# Fitting a nanobody to a MacB-like periplasmic domain

How does a binder grip a surface where greasy side chains lie among hydroxyls, charges and exposed backbone? Covering hydrophobic groups pays, but a polar group stripped of water needs a new partner. Our target, a MacB-like periplasmic core domain-containing protein from Streptomyces, poses this problem across its strands and loops.

The target sequence: MLAMAFSSTLVFMHTSEDHAGDRRRRAGIVADQVISAPDGLPSGTAARAGSVRGVAASVGLLRTGVLVPVGSGDGRWLRTASTQGVSGSGRDLAAVQDLDVRKGRLDALGPGRVAVDELLAKAAHARVGRRLALHLPDGTRLSTTVVAIYGRGLGIAELTLPRAALAGRVTSSFDSDVLVRDAEGADRKAVAAALGRSVSRSPTGTAKRRPRTRTGS

The starting nanobody: DVQLVESGGGLVQPGGSLRLSCAASGDISRFDRVGWYRQAPGKQRELVATISSAGKALYADSVKGRFTISRDNAKNTVYLQMNSLRPEDTAVYYCNAQRFDAAKPIEDYWGQGTLVTVSS

Predicted starting complex, target first:
Amino acid sequence: MLAMAFSSTLVFMHTSEDHAGDRRRRAGIVADQVISAPDGLPSGTAARAGSVRGVAASVGLLRTGVLVPVGSGDGRWLRTASTQGVSGSGRDLAAVQDLDVRKGRLDALGPGRVAVDELLAKAAHARVGRRLALHLPDGTRLSTTVVAIYGRGLGIAELTLPRAALAGRVTSSFDSDVLVRDAEGADRKAVAAALGRSVSRSPTGTAKRRPRTRTGS
Amino acid sequence: DVQLVESGGGLVQPGGSLRLSCAASGDISRFDRVGWYRQAPGKQRELVATISSAGKALYADSVKGRFTISRDNAKNTVYLQMNSLRPEDTAVYYCNAQRFDAAKPIEDYWGQGTLVTVSS
Repeated sequence: MLAMAFSSTLVFMHTSEDHAGDRRRRAGIVADQVISAPDGLPSGTAARAGSVRGVAASVGLLRTGVLVPVGSGDGRWLRTASTQGVSGSGRDLAAVQDLDVRKGRLDALGPGRVAVDELLAKAAHARVGRRLALHLPDGTRLSTTVVAIYGRGLGIAELTLPRAALAGRVTSSFDSDVLVRDAEGADRKAVAAALGRSVSRSPTGTAKRRPRTRTGS
Repeated sequence: DVQLVESGGGLVQPGGSLRLSCAASGDISRFDRVGWYRQAPGKQRELVATISSAGKALYADSVKGRFTISRDNAKNTVYLQMNSLRPEDTAVYYCNAQRFDAAKPIEDYWGQGTLVTVSS
């Protein structure tokens, strides 16, 4: 694990060779590099990482909870589903995270579309091509079309949405992780070093990072 | 980390009213969503009402027009005013508070519940 410090935040980078924890295996990580920080990553981090020479894909993950209708008839109710908002395309996501897609196509992910864990899909009666109503953390109702059903929801997320669908609808716009796939033939050590230089700069020039909590939490 | 304590449950006749309170041990203004769920014997826990940090309320269809959720951030308390109660509202009512932080696990706190019985 390569740890790099920003002026107000520690950023951790993990190569797949350095990472042996159960969290990576259960989370389906197939990325070459994993970027994280104790207080989260600014929303521009994935884009900055994606601009580094030797990077083929860079995906930021915003984690939240979304209310989903489950059951039927008189037994219908809303439950919280763990949710990841992903930057980039479904193709980029597949290069860094193995969701174990069972039905549909992850590369169809986009505006107004969602991918759903198989167990949640069964509970919600969700099927590829059908609509699924979601209630975002700010109370916004979002109607989505299911484009994929996947098997590795435990350890990753029960719902996968484009990050843009969550923008302005959650308390924090920080990402939990940025997952990176190196380009074919790239020197992993050189890419990791370049990523470290790129993500150590604030794209907004702010003096403070994620630990600033407006609510006092 | 945060403790939620419900009060105000009890036995009430159909058509009656109750006001549930949920006192939080910490600052409830930091949560993205606070609200009430209920669970009747043999049934799954269901959402009754939530209120977002922006003050937007969401109600189950079965209680819309009869129940009102509110929050008092200064008192760290969430309220559920329940009017026109029916036997079908009989359940244990749970307070819930959720916060979604990008770098940390989802915070999901539950109270221990207060029993509401609606019966003649």

All structures and binding changes here come from computation, not from experiments. Numbering runs sequentially along each chain rather than following an antibody scheme. Each variant is built from, and compared with, the baseline, the best design so far. Substitutions are always in the binder.

## A103V

Would you call A103V beneficial, detrimental or neutral? Neutral, by prediction. In CDR3, alanine and valine both rest against target D39, so the extra methyl groups find no new partner. Binder Q44 also stops packing on target W77. We keep alanine.

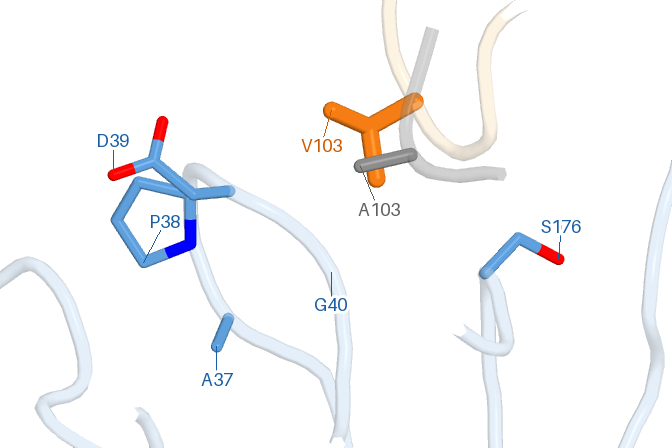
A103V near target P38, D39 and G40, with the old side chain gray, the new one orange and target residues blue. Dashes in these pictures mark polar contacts in a single prediction; the text follows the consensus of the predictions, so the two can differ.

## R33L

Is R33L an upgrade over the baseline? No, it is a large predicted downgrade. The CDR1 arginine lies against target L67. Leucine might seem a natural partner there, yet the variant cannot be placed reliably, and the original contact does not explain why.

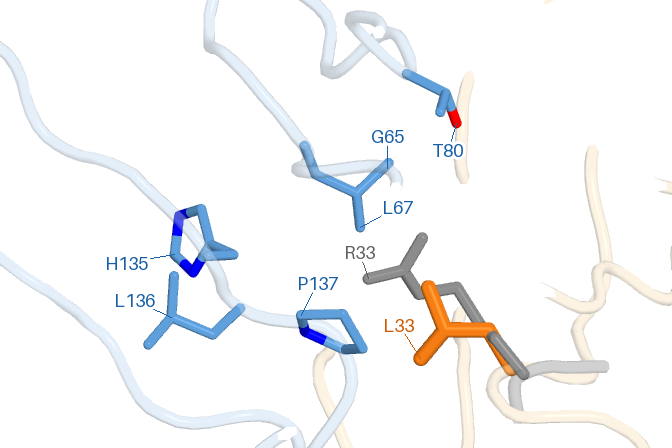
R33L near target L67, T80 and P137.

## R33L, A102S, A103V and D108N

Does binding go down with these four together? No, it is predicted to go up, and all four enter the baseline.

In CDR3, A102 only packed on target F174 and D175, whereas serine hydrogen-bonds to target S172 and the F174 backbone. Binder L33 keeps the contact with target L67, V103 skims the area around target D39, and position 108 has no steady partner before or after. Binder K56 loses its bond to target G139.

The new hydroxyl plausibly helps, but no variant isolates its addition. Notice that R33L, damaging alone, is tolerated in this company.

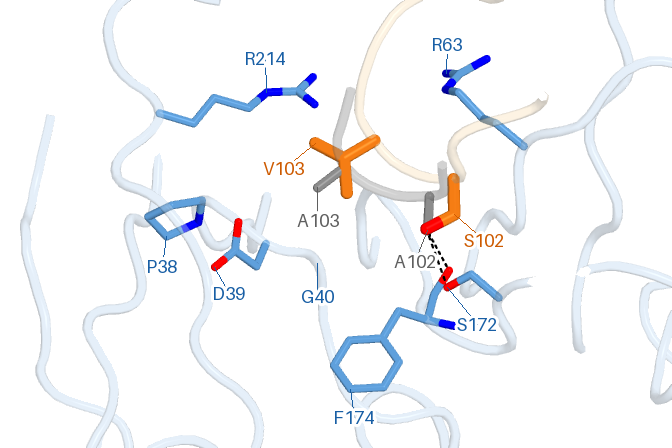
A103V and A102S near target D39, S172 and F174.

## A57T, F100P, S102G and V103P

Is this set helpful, harmful or neutral? Very harmful in the prediction, with no dependable pose. Binder F100 had covered target T64, G65, T80 and P137. That ring and the S102 hydroxyl vanish, while two prolines constrain CDR3. A57 had no steady contact, but we cannot assign blame individually.

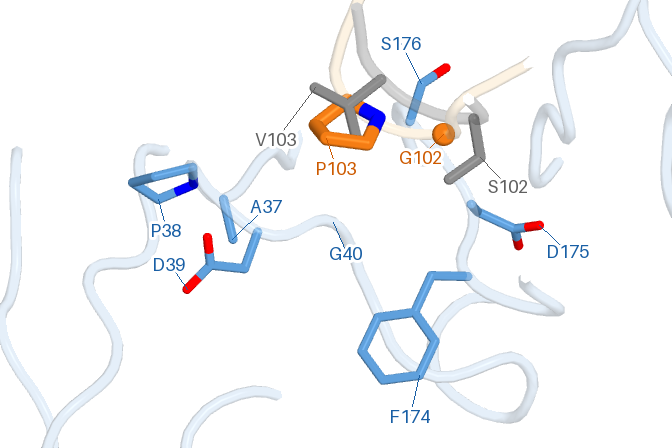
V103P and S102G near target D39, F174 and D175.

## S52T

Does S52T improve on the baseline? Yes, predicted binding improves greatly, and we carry it forward.

In CDR2, threonine retains serine's packing on target D138 and its hydrogen bond to that backbone, and also reaches target G139. Binder K56 regains its bond to the G139 backbone, while framework L47 and A60 settle against target W77. One added methyl seems to seat the whole nanobody better.

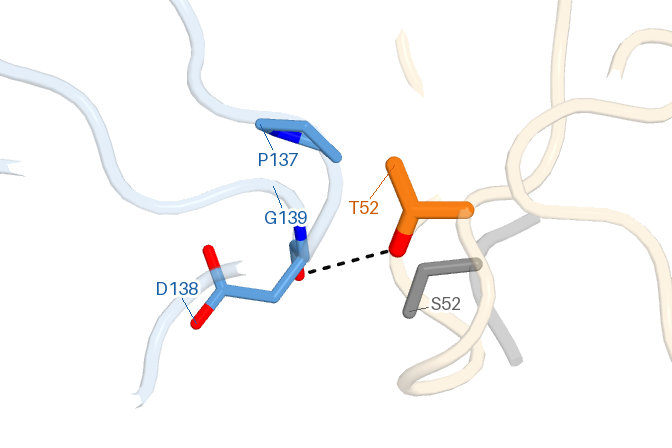
S52T beside target P137, D138 and G139.

## S102G

Does binding fall after S102G? Yes, it is predicted to fall steeply, and no convincing complex emerges. Glycine removes the hydroxyl from a residue that bonded to target S172 and the F174 backbone, and may also loosen CDR3.

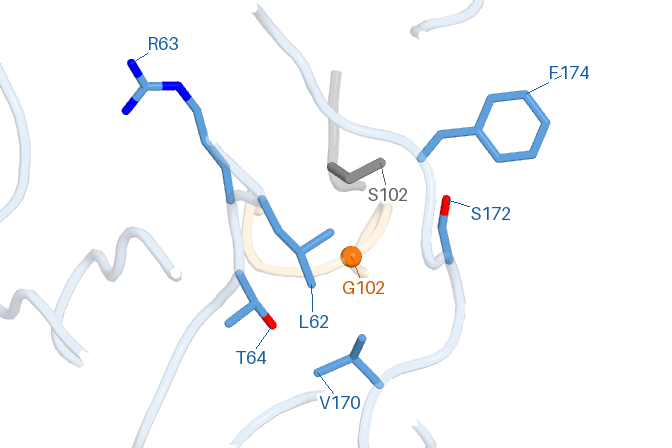
S102G laid onto the earlier pose, near target S172 and F174.

## P105G

Which label fits P105G: beneficial, detrimental or neutral? Beneficial, as computed, so it joins the baseline.

Proline had no steady contact, and glycine only brushes target R63. The gains lie elsewhere: binder S102 now packs on target L62 and bonds backbone to backbone with R63, while binder Q98 adds packing on target T80. Binder D32 loses its bond to target T171, and V103 its contact with target D39. Releasing proline's constraint probably lets CDR3 lie along the target strand.

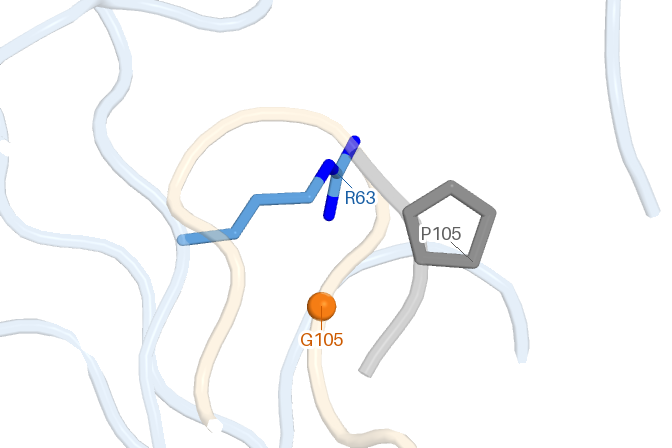
P105G near target R63, with the old binder laid onto the new pose.

## D32N, L58I, F100L and I106V

Do these four make an upgrade? No, a large predicted downgrade, in a different pose. Binder L100 touches target T64 and S82, giving up the ring's contacts with G65, T80 and P137. Binder I106 had spanned target G65, T80 and S82, but valine reaches only T80. Binder N32 also meets T80, and I58 retains target L78 and H135. The smaller CDR3 side chains may cover the strands too thinly.

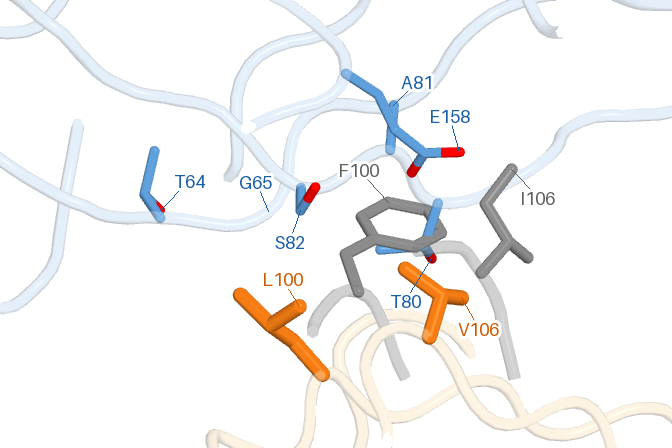
F100L and I106V near target T64, T80 and S82, with the old binder laid onto the new pose.

## K104Q

Does K104Q lower binding? No, predicted binding stays level. Either CDR3 residue merely grazes target R63, so removing the positive charge apparently matters little. Binder I106 loses its packing on target T80. We keep lysine.

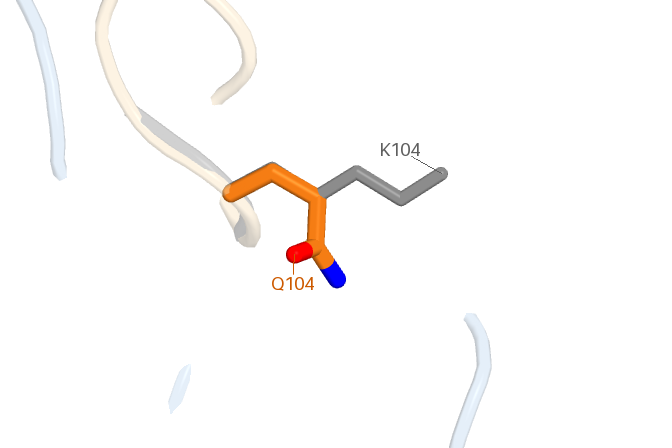
K104Q, with no target residue close enough to draw.

## T50V, F100V, S102F and I106L

Is this combination a gain, a loss or neither? A large predicted loss, with the binder repositioned. Binder F102 trades serine's hydrogen bonds for a backbone bond to target G155 and packing that includes I156 and A157. Binder V100 shifts to target T80, A81 and S82, L106 moves to target R79, and V50 brushes target L78. New contacts need not compensate for the arrangement they replace.

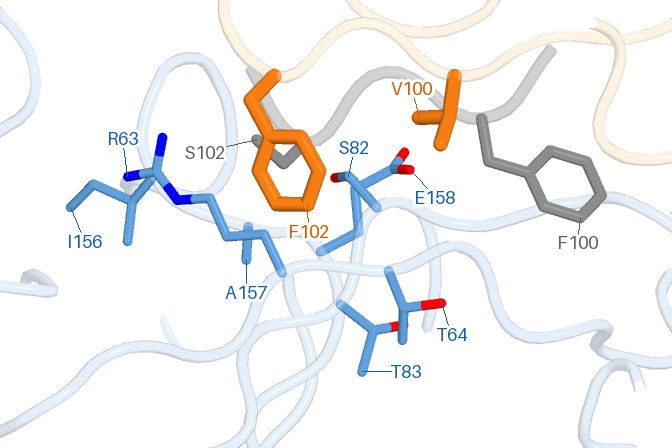
S102F and F100V near target R63, S82 and I156, with the old binder laid onto the new pose.

## F100P

Is F100P a step up? No, it is a long step down in predicted binding, leaving no trustworthy pose. Proline probably cannot replace the broad ring over target T64, G65, T80 and P137, and it may also distort the CDR3 backbone.

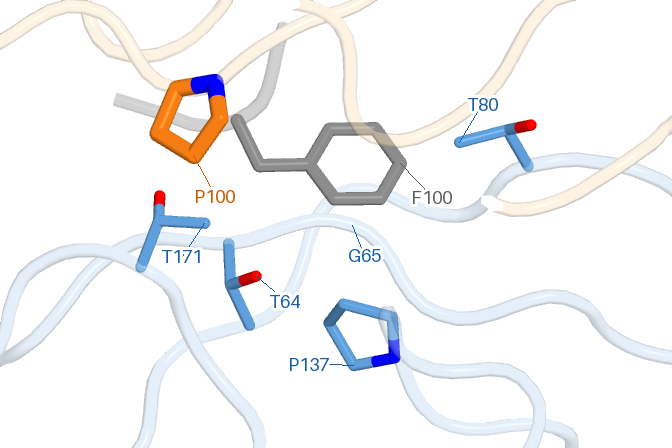
F100P laid onto the earlier pose, near target T64, G65, T80 and P137.

## S102Y

Does binding drop with S102Y? Yes, sharply in the prediction, and the placement becomes uncertain. Tyrosine has a hydroxyl too, but holds it beyond a bulky ring, probably too far out for the niche among target L62, S172 and F174.

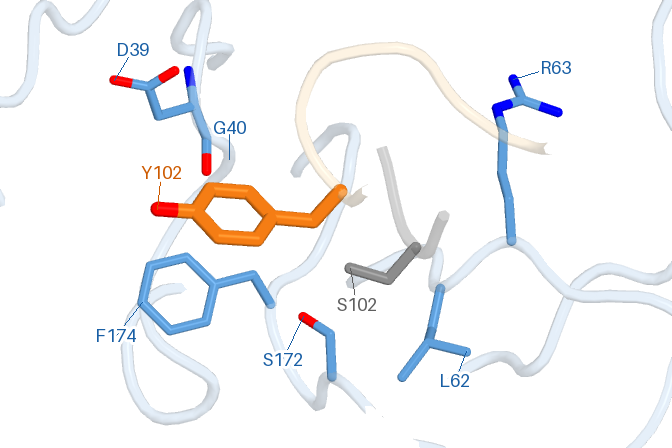
S102Y laid onto the earlier pose, near target L62, S172 and F174.

## L33T, F100I, S102N and I106A

Beneficial, detrimental or neutral for these four? Strongly detrimental, as modelled, with no reliable complex. Binder positions 33, 100 and 106 all lose hydrophobic bulk that covered the target around G65, L67 and T80, while asparagine enlarges position 102. Any of these could contribute.

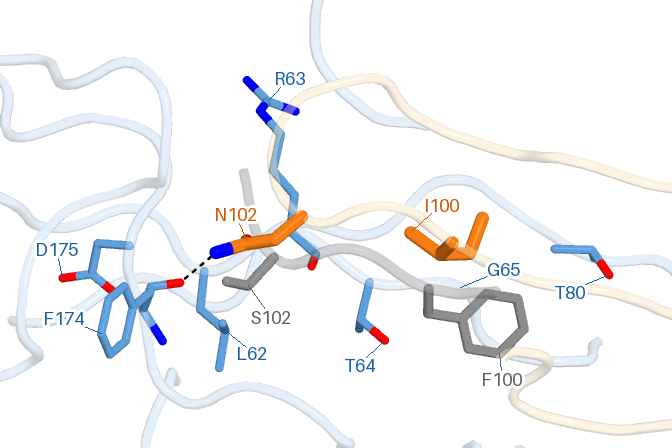
S102N and F100I near target R63, T64, T80 and F174.

## K56R

Is K56R an upgrade? No, it is predicted to be a sideways move. Both long, positive CDR2 side chains lie against target G139 and hydrogen-bond to its backbone, so arginine appears to add nothing. Lysine stays.

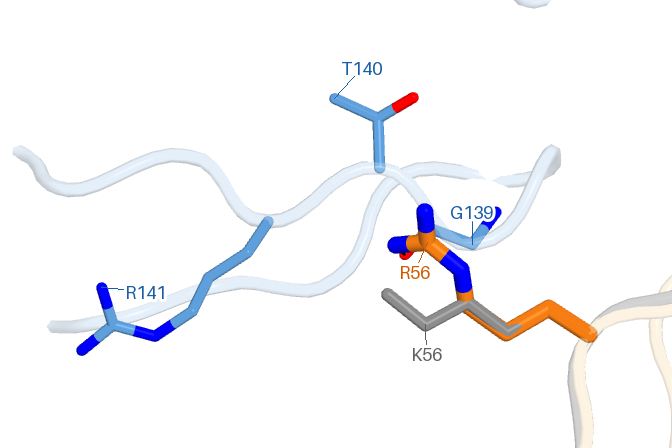
K56R beside target G139, T140 and R141.

## V103A

Does binding go down after V103A? Yes, predicted binding falls a long way. Valine rested on target S176, whereas alanine holds no steady contact and the pose changes. Recall that these residues were interchangeable in the starting design. Valine's bulk seems to matter once the surrounding loop has changed.

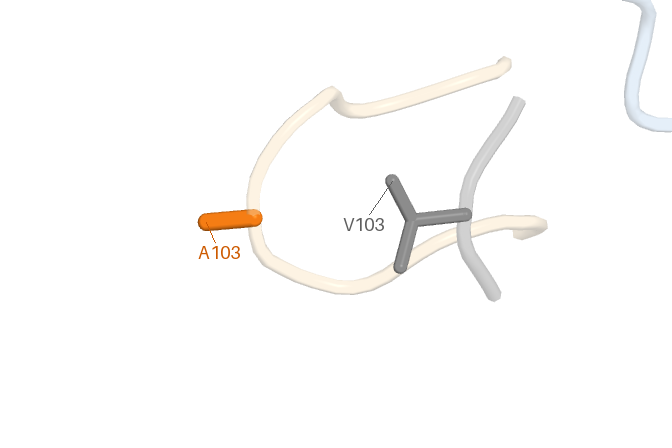
V103A, with the old binder laid onto the new pose and no target residue close enough to draw.

## T52S, D101N, S102A and N108D

Do these substitutions help, hurt or change nothing? They hurt predicted binding badly. Binder A102 keeps none of serine's hydrogen bonds and packs only on target F174, while S52 leaves target D138 and just grazes P137. Binder E46 and K56 lose their bonds to target W77 and G139, and L47 comes off W77.

Restored contacts with target T171 and D39 do not compensate. Contacts at binder positions 101 and 108 are unchanged, so suspicion falls on 52 and 102, without proof.

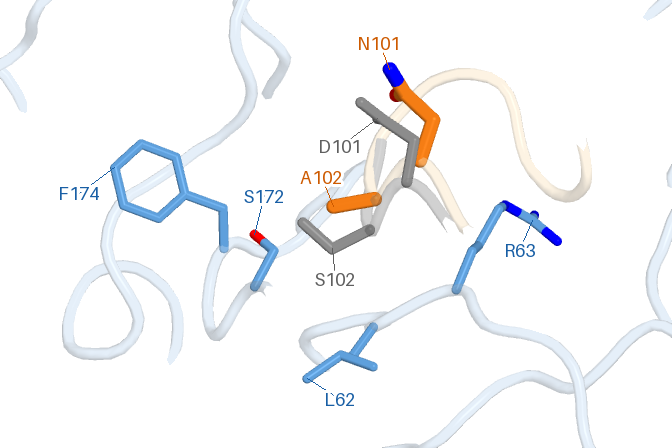
S102A and D101N near target R63, S172 and F174.

## S102D

Does S102D beat the baseline? No, it is predicted to be far worse, with no credible pose. Aspartate is larger than serine, cannot donate a side-chain hydrogen bond, and would probably bury a charge beside target L62 and F174.

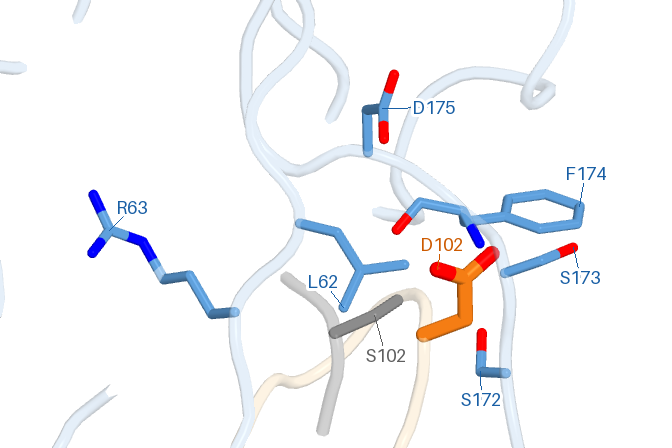
S102D laid onto the earlier pose, near target L62, S172 and F174.

## What this target wants

The best design carries R33L, S52T, A102S, A103V, P105G and D108N. It has a confidently modelled interface and is predicted to bind far better than the start.

Its sequence: DVQLVESGGGLVQPGGSLRLSCAASGDISRFDLVGWYRQAPGKQRELVATITSAGKALYADSVKGRFTISRDNAKNTVYLQMNSLRPEDTAVYYCNAQRFDSVKGIENYWGQGTLVTVSS

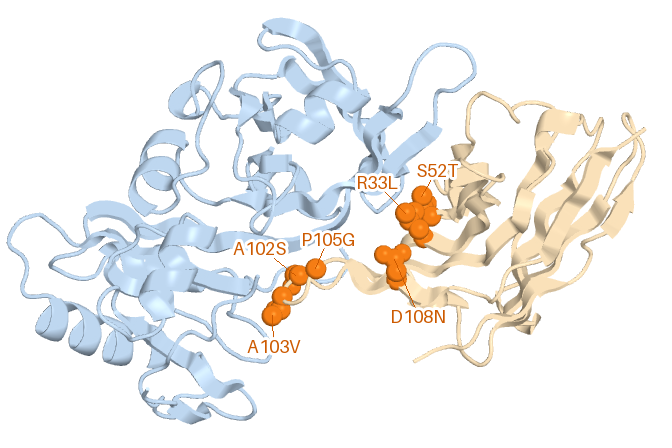
The final complex, with the target pale blue, the binder pale orange and side chains that differ from the start as orange spheres.

In CDR3, the predictions favor a small, neutral hydrogen-bonding residue, S102, against target R63, S172 and F174. They favor aromatic F100 and branched I106 over the strands, polar Q98 at target T80, valine at 103 and flexible glycine at 105.

In CDR2, they favor threonine at 52 against target D138, and accept lysine or arginine at 56. Binder leucines 33, 47 and 58 cover target L67, W77, L78 and H135, with further framework hydrogen bonds to target D74, R76 and W77.

The predictions argue against glycine, bulk or negative charge at binder position 102, proline at 100, and trimming the hydrophobic side chains of the final CDR3. Positions 33 and 103 add a caution: judge a substitution again whenever the design around it changes.